# Shaping a minibinder against a Psychroflexus TetR-family regulator

The binder covers a surface of helices and neighbouring loops on a TetR-family transcriptional regulator from Psychroflexus. Leucine, phenylalanine and valine form a hydrophobic patch there, beside a polar stretch bearing arginines, serine and glutamate.

Target sequence: MHNLLSSLRIDINSSLYLKDPESSSLGINIVKSSIDLIDLYGIEEFNFKKLAKAIGSTESSIYRYFENKHRLLLYISSLYWGIVEFQTVVQTNNMPDGMEKLMKAVETLFSTPQTKCTSFEIEGQKLRHILNSEFVKAYHHKLVDEENEAGYFSIYKRLASRLSEMIVGVNPRYMYSNSLASLIMEGSLNQYFLSEHFHNLTDCHSKDNLYEFYKDLLTKTLTS

Starting binder, 64 residues: MKEGFTLEEVEEDAREVYQEYEDQKRYVEALGGGASQEEKDKALHLETDYRILKWVIKVLKANQ

Predicted complex (target, then binder):
Amino acid sequence: MHNLLSSLRIDINSSLYLKDPESSSLGINIVKSSIDLIDLYGIEEFNFKKLAKAIGSTESSIYRYFENKHRLLLYISSLYWGIVEFQTVVQTNNMPDGMEKLMKAVETLFSTPQTKCTSFEIEGQKLRHILNSEFVKAYHHKLVDEENEAGYFSIYKRLASRLSEMIVGVNPRYMYSNSLASLIMEGSLNQYFLSEHFHNLTDCHSKDNLYEFYKDLLTKTLTS
Amino acid sequence: MKEGFTLEEVEEDAREVYQEYEDQKRYVEALGGGASQEEKDKALHLETDYRILKWVIKVLKANQ
């Protein structure tokens, strides 16, 4: 079955890399091993020296693909959000506007990303776990305004905008669709982080808990 | 991807999305810089949806 499928290619902003990682086996291995190492060490302890050692290559070879680890983290983040957007479109495309469509999109946000159809052969749970811990660092960076202008967050912003459109589709009179959409996006990562590190700050310790929490919130907020 | 969807069903979905995209694009162009961010975003979403559905169609055709 999957041998007959073309690899899913997420259209990630080319300014995030110097050479397309999907263009070579080395590039694919750089991204795959970076995910493993960032998941193991966190972004602060991760560096291109450790990566080079892990993949049997040189730092010089890695720098041909990515200018620095911040660009690599943004690439990985774009990959995550691109897979989530893909799944959202596939799951909701044929649905009319309404709470059911919105909740399907929300459910997709909480689900493990389907990474096995991509070139990178990575575990979706690892990718999610990295985003839970590290996306704030990619997003809250001193150069964020320049990076936003360069389009480095375009997939993330497009997905948030898509959720906002679905919220309007449920209730055209709701005044805070952008704020609620971004709250849902942030909550999809932060609630998992809280469950892991600050257990008593959330009631959401599973995908099902999180889904029911947001279903309750959105139903009461948008339908009255 | 939902189980049970046929190539014909996805092709119909893609055609509808493409038509909506073209309509929205023309509408935004007719406003000549006066389009709201929401109106521009709608066109971007439809374009992205169409691109994704074309990939799904390519995969389904490879499986025929």

Every structure and binding outcome described here is computed rather than measured.

The binder initially meets this surface mainly through its second helix. Its Ile52 and Trp55 lie against target Phe86, its Asp49 forms a salt bridge with target Arg162, and its Asp41 and His45 hydrogen-bond to target Ser161. Each variant is built on the template, meaning the best design so far, and compared with it. Residues belong to the binder unless marked as the target's.

## Variant 1

Is predicted binding preserved, improved or reduced following Asp41Ser + His45Gln + Leu53Asn?

Result: Reduced, so the template stays. All three sites lie on helix 2, where Asp41 and His45 hydrogen-bond to the target's polar stretch and Leu53 rests against target Asn93. The variant cannot be placed reliably on the target, leaving its new contacts unknown.

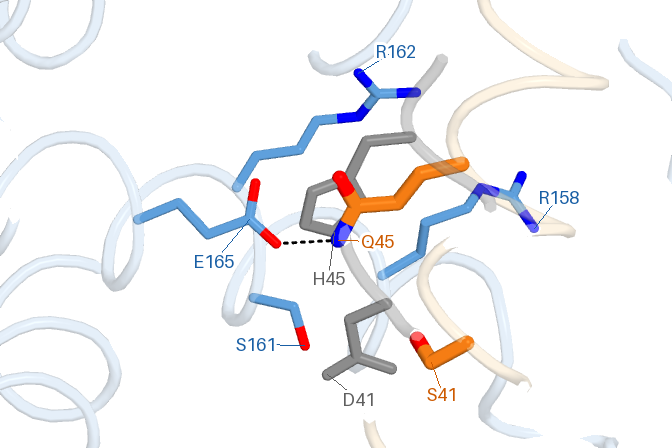
His45Gln and Asp41Ser near target Arg158, Ser161, Arg162 and Glu165, with old side chains gray, new ones orange and target residues blue. Dashes in these pictures mark polar contacts in a single prediction; some don't hold up in repeat predictions, and the text doesn't count them.

## Variant 2

How does His45Tyr + Ala62Phe compare with the template in predicted affinity?

Result: It falls short and is dropped. His45 hydrogen-bonds to target Ser161 and Glu165, while Ala62, late in helix 2, has no stable partner. Both replacements add bulk, but the modelled complex is too uncertain to show whether either fits.

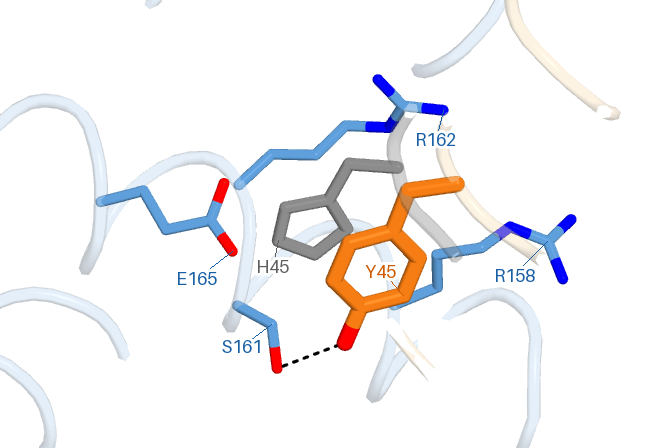
His45Tyr beside target Arg158, Ser161, Arg162 and Glu165.

## Variant 3

Is complex formation predicted to be favoured or disfavoured by Asp41Tyr + Trp55Lys?

Result: Favoured, and both changes enter the template. Tyr41 leans on target Ser161 instead of hydrogen-bonding to it. Position 55 trades packing against target Ser7, Leu8 and Phe86 for a salt bridge with target Asp11 and a hydrogen bond to the backbone of target Arg9. Lysine's flexible, positive side chain plausibly suits this loop, though either change could supply the gain.

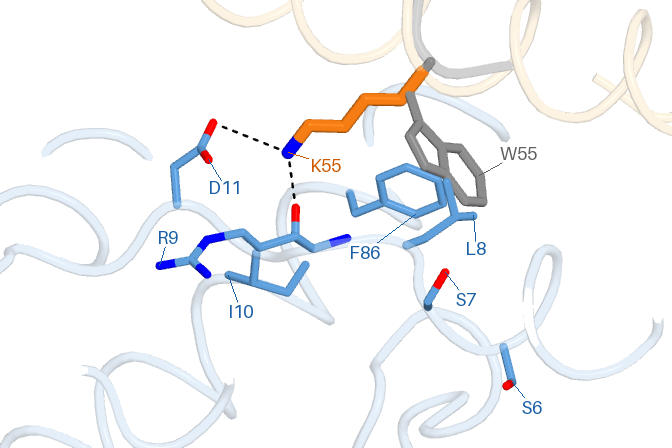
Trp55Lys beside target Ser7, Leu8, Arg9, Asp11 and Phe86.

## Variant 4

How would binding shift if the binder took on Lys2Glu + Arg51Phe?

Result: It is predicted to weaken, so neither change is kept. Position 2, in the opening loop, has no lasting contact before or after. On helix 2, Arg51 grazes target Asp11, whereas Phe51 finds no partner. Removing positive charge may matter, but the contacts explain little.

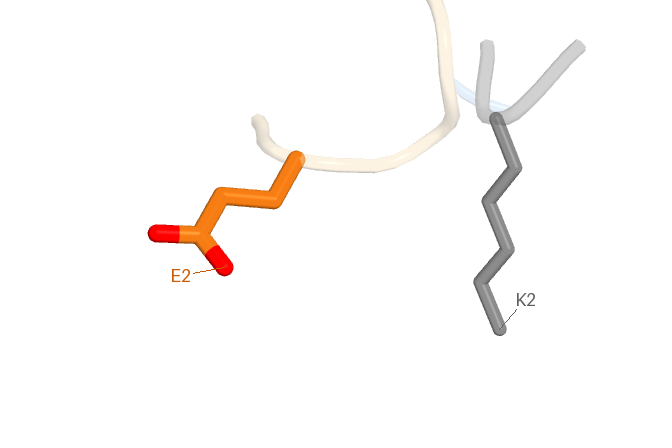
Lys2Glu, with the old binder overlaid on the new pose and no target residue close enough to draw.

## Variant 5

Is modelled binding worse or better with His45Asn?

Result: Better, and Asn45 is carried forward. It keeps a hydrogen bond to the backbone of target Arg158 and packing against target Arg162, while giving up histidine's bonds to target Ser161, Glu165 and the Arg162 backbone. Tyr41 now reaches target Arg158. The compact amide may let the helix settle more comfortably, even with fewer hydrogen bonds.

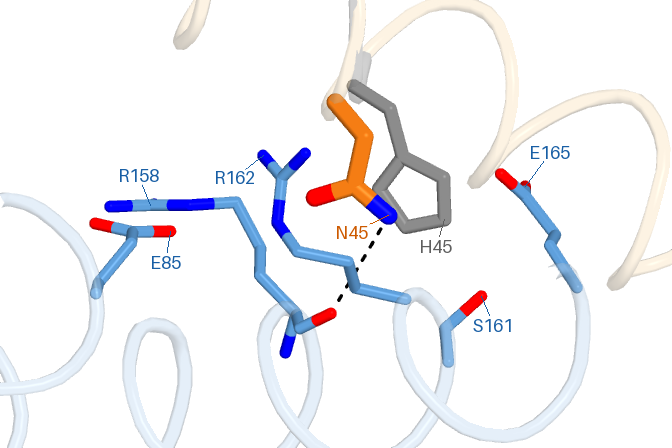
His45Asn among target Glu85, Arg158, Ser161, Arg162 and Glu165.

## Variant 6

Tighter or looser predicted binding after Met1Gly + Lys55Gln?

Result: Neither, really, and the template stands. Position 1 only skims the target in either form. Gln55 loses the salt bridge to target Asp11 but retains contact with target Leu8 and the bond to the Arg9 backbone, suggesting that the bridge is dispensable here.

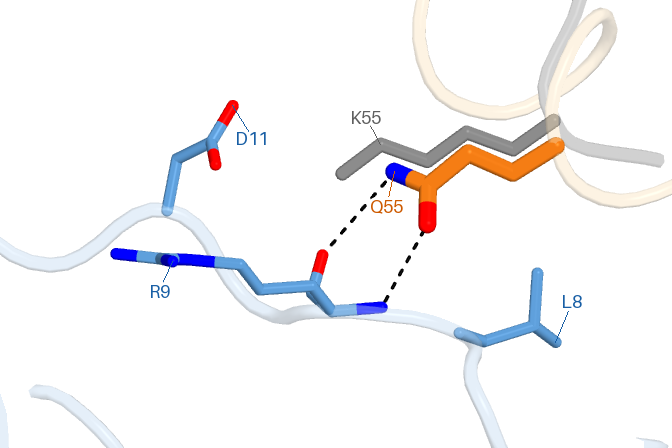
Lys55Gln beside target Leu8, Arg9 and Asp11.

## Variant 7

Is computed binding preserved, improved or reduced following Lys2Gln + Tyr41Asp + Lys55Glu?

Result: Greatly reduced, and the changes are discarded. Asp41 gives up tyrosine's packing against target Lys157, Arg158 and Ser161. Glu55 keeps the backbone bond to target Arg9 but loses the salt bridge, placing negative charge near target Asp11. Lost packing and repulsion may both contribute. Position 2 remains unengaged.

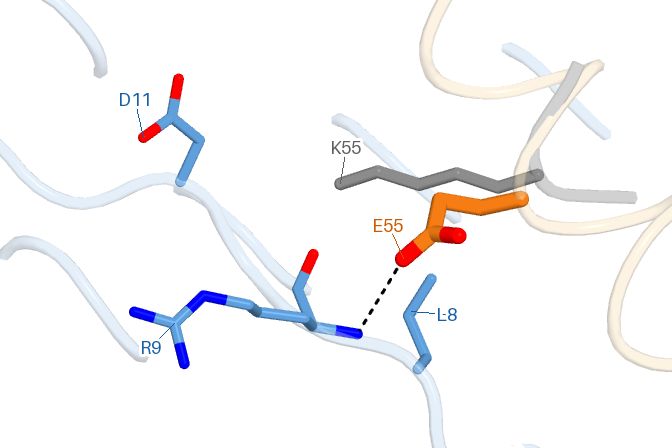
Lys55Glu beside target Leu8, Arg9 and Asp11.

## Variant 8

How does Tyr41Gln compare with the template in expected affinity?

Result: It falls short, so Tyr41 stays. Glutamine reaches target Ser161 but no longer covers target Lys157 and Arg158, and Thr48 loses its hydrogen bond to that arginine. This lone change suggests that a broad ring suits the long side chains of those basic residues.

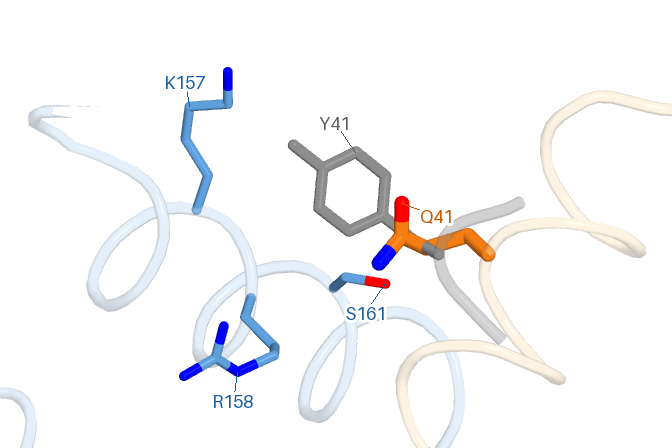
Tyr41Gln beside target Lys157, Arg158 and Ser161.

## Variant 9

Is modelled complex formation favoured or disfavoured by Asn45Asp + Lys55Asp?

Result: Strongly disfavoured, leaving the template unchanged. Asn45 and Lys55 bond to the backbones of target Arg158 and Arg9, and a charged aspartate side chain cannot donate such bonds. Asp55 might also repel target Asp11. No dependable arrangement of the complex emerges to check either idea.

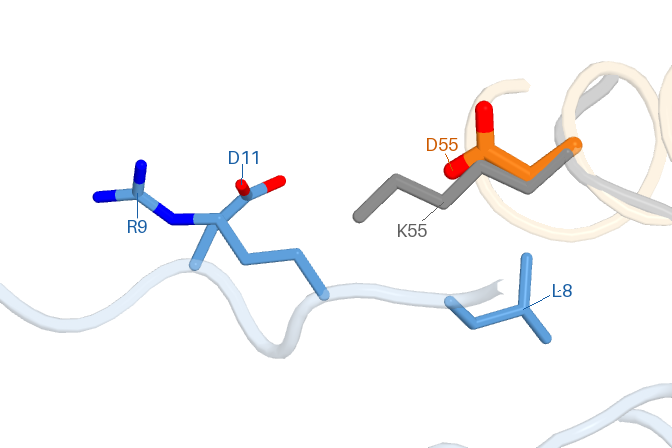
Lys55Asp near target Leu8, Arg9 and Asp11, with the variant overlaid on the template's pose.

## Variant 10

How would binding shift if the binder took on Lys2Trp + Asp13Asn?

Result: It is expected to strengthen, and this becomes the template. Unlike lysine, Trp2 settles against target Leu8 and Phe86, and Met1 gains packing with target Phe86, Gln87 and Gln114. On helix 1, position 13 loses its hydrogen bond to target Asn93. Covering the hydrophobic patch is a likely benefit, although neither change is tested alone.

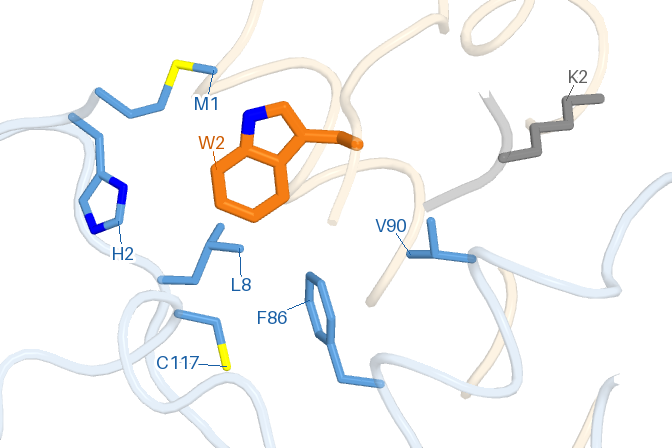
Lys2Trp near target Leu8, Phe86, Val90 and Cys117, with the old binder overlaid on the new pose.

## Variant 11

Is predicted binding worse or better with Met1Trp + Trp2Leu + Asn45Tyr?

Result: Worse, so the template holds. Trp1 covers target Leu8, Phe86 and Val90 but lacks methionine's reach to target Gln87, Gln114 and Cys117. Leu2 meets target Leu5 instead of Leu8 and Phe86. Tyr45 spreads across the polar stretch, yet its added contacts do not make this combination a gain.

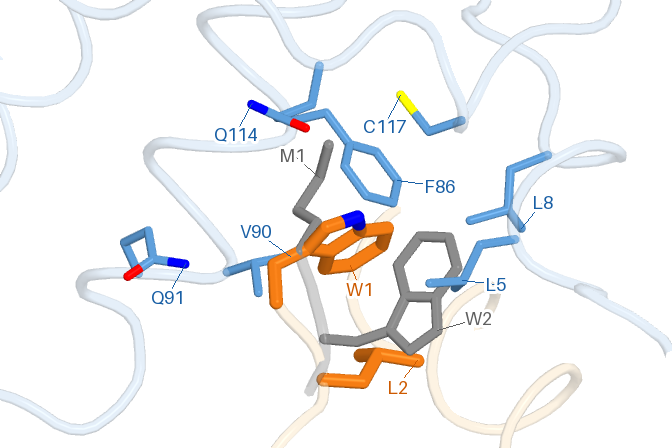
Met1Trp and Trp2Leu near target Leu5, Leu8, Phe86, Val90, Gln114 and Cys117.

## Variant 12

Tighter or looser computed binding after Glu38Ala + Lys42Asn + Lys54Gln?

Result: Tighter, and all three helix 2 changes are kept. Where Lys42 only brushes target Glu165, Asn42 hydrogen-bonds to it through the binder's backbone. Ala38 removes a negative charge near that glutamate, possibly easing repulsion. Position 54 stays unengaged, while Trp2 exchanges target Leu8 for target Lys116. The credit cannot be divided.

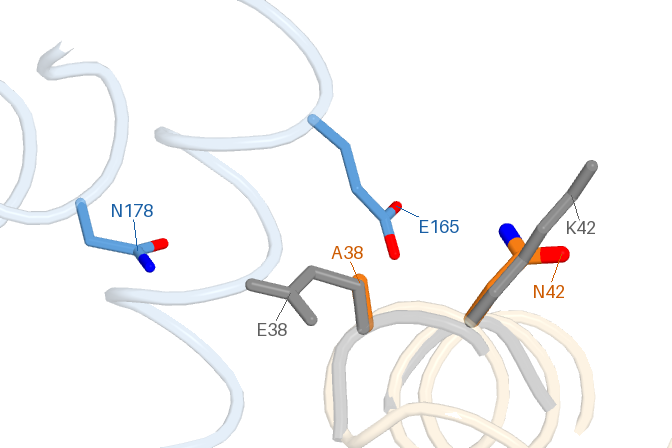
Lys42Asn and Glu38Ala near target Glu165 and Asn178.

## Variant 13

Is expected binding preserved, improved or reduced following Phe5Met + Arg51Ile?

Result: Reduced, and both are set aside. Before and after, loop position 5 makes only glancing contact with target Val90, as position 51 does with target Asp11. The cost may be indirect, since Met1, Trp2 and Lys55 lose packing with target Cys117, Lys116 and Phe86, respectively.

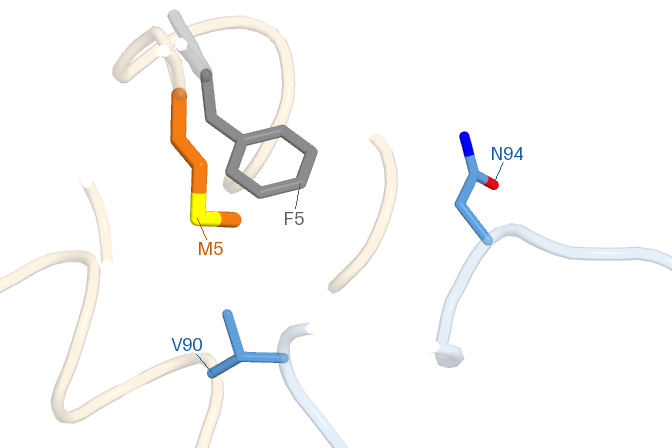
Phe5Met near target Val90 and Asn94.

## Variant 14

How does Met1Asn + Ala38Lys + Val59Tyr compare with the template in modelled affinity?

Result: It falls short and is not adopted. Asn1 gives up methionine's packing around target Phe86 and Val90, and Tyr59, late in helix 2, loses valine's fit against target Leu4 and Leu8. Lys38 gains a salt bridge with target Glu165, apparently too little to offset the losses.

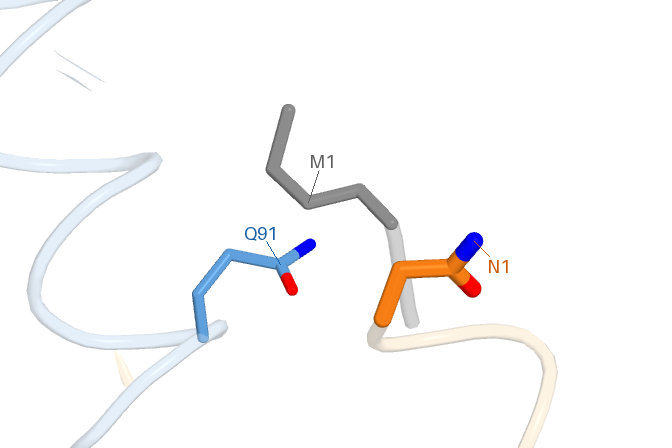
Met1Asn near target Gln91, with the old binder overlaid on the new pose.

## Variant 15

Is complex formation predicted to be favoured or disfavoured by Arg51Met + Val56Tyr + Ala62Glu?

Result: Strongly disfavoured, so the template remains. Along helix 2, Met51 loses a faint contact with target Asp11, position 56 moves from target Phe86 to Val90, and Glu62 rests on target Leu4. Met1 loses target Phe86, Gln87 and Val90, perhaps because the bulky tyrosine crowds it out.

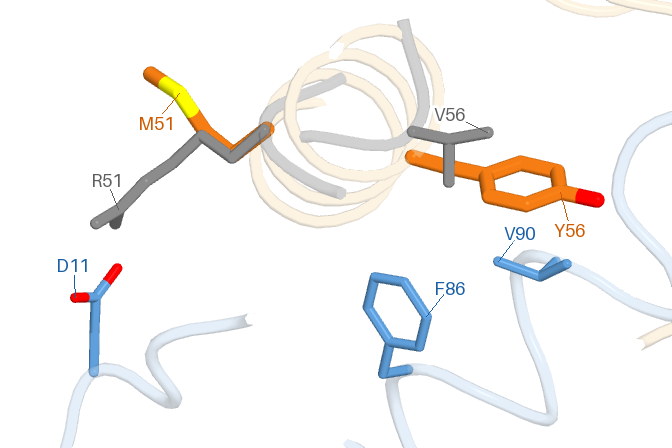
Val56Tyr and Arg51Met near target Asp11, Phe86 and Val90.

## Variant 16

How would binding shift if the binder took on Asp49Glu + Lys55Arg?

Result: It is predicted to weaken sharply, and neither change is kept. Glu49 preserves aspartate's contacts with target Val89 and Arg162. Arg55 still bonds to the backbone of target Arg9 but leaves target Asp11 and Phe86 to lie along Leu8 and Arg9. Both charges are conserved, so side-chain length or shape probably matters at one or both sites.

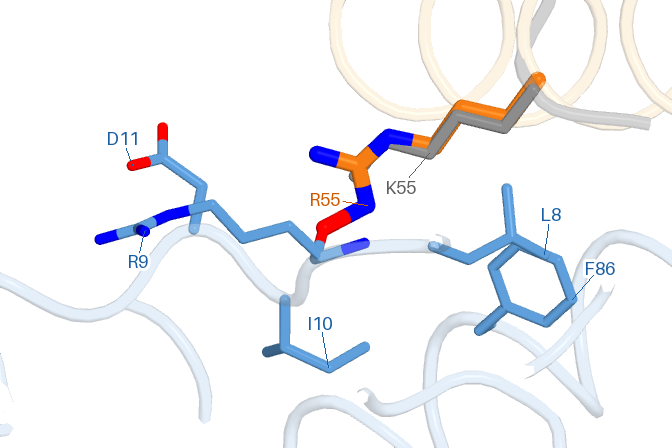
Lys55Arg beside target Leu8, Arg9, Asp11 and Phe86.

## What the predictions favour

The best design is variant 12, predicted to bind far better than the start. It carries Lys2Trp + Asp13Asn + Glu38Ala + Asp41Tyr + Lys42Asn + His45Asn + Lys54Gln + Trp55Lys.

Final sequence: MWEGFTLEEVEENAREVYQEYEDQKRYVEALGGGASQAEKYNALNLETDYRILQKVIKVLKANQ

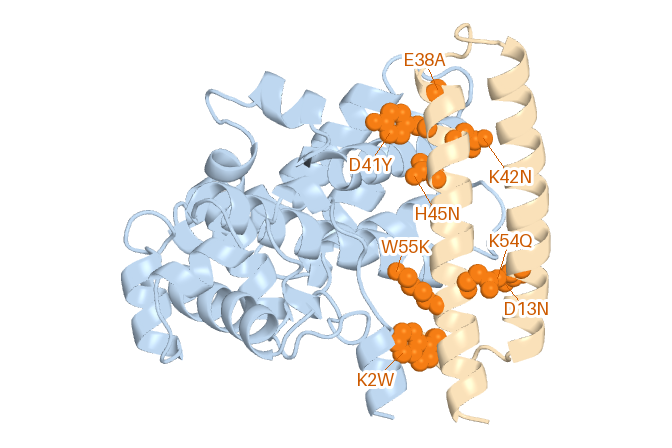
The final complex, with the target pale blue, the binder pale orange and side chains that differ from the start as orange spheres.

The predictions favour hydrophobic cover around target Phe86, supplied by Met1, Trp2, Ile52 and Val56, with Val59 against target Leu4 and Leu8. Nearby, Asn13 hydrogen-bonds to target Asn93 in the final model, and Leu53 lies against the same residue.

Along the polar stretch, they favour aromatic Tyr41 and the small neutral amide Asn45, the choices supported by single changes. Thr48 bonds to target Arg158, Asp49 pairs with target Arg162, and the Asn42 backbone bonds to target Glu165. Position 55 suits lysine reaching target Arg9 and Asp11, although glutamine appears tolerable.

The predictions argue against replacing the ring at 41 with glutamine. Less certainly, because these changes come in combinations, they discourage acids at 55, tyrosine at 45, 56 or 59, hydrophobic replacements for Arg51, disturbing the Met1 and Trp2 pair, and lengthening the charged side chains at 49 and 55 together.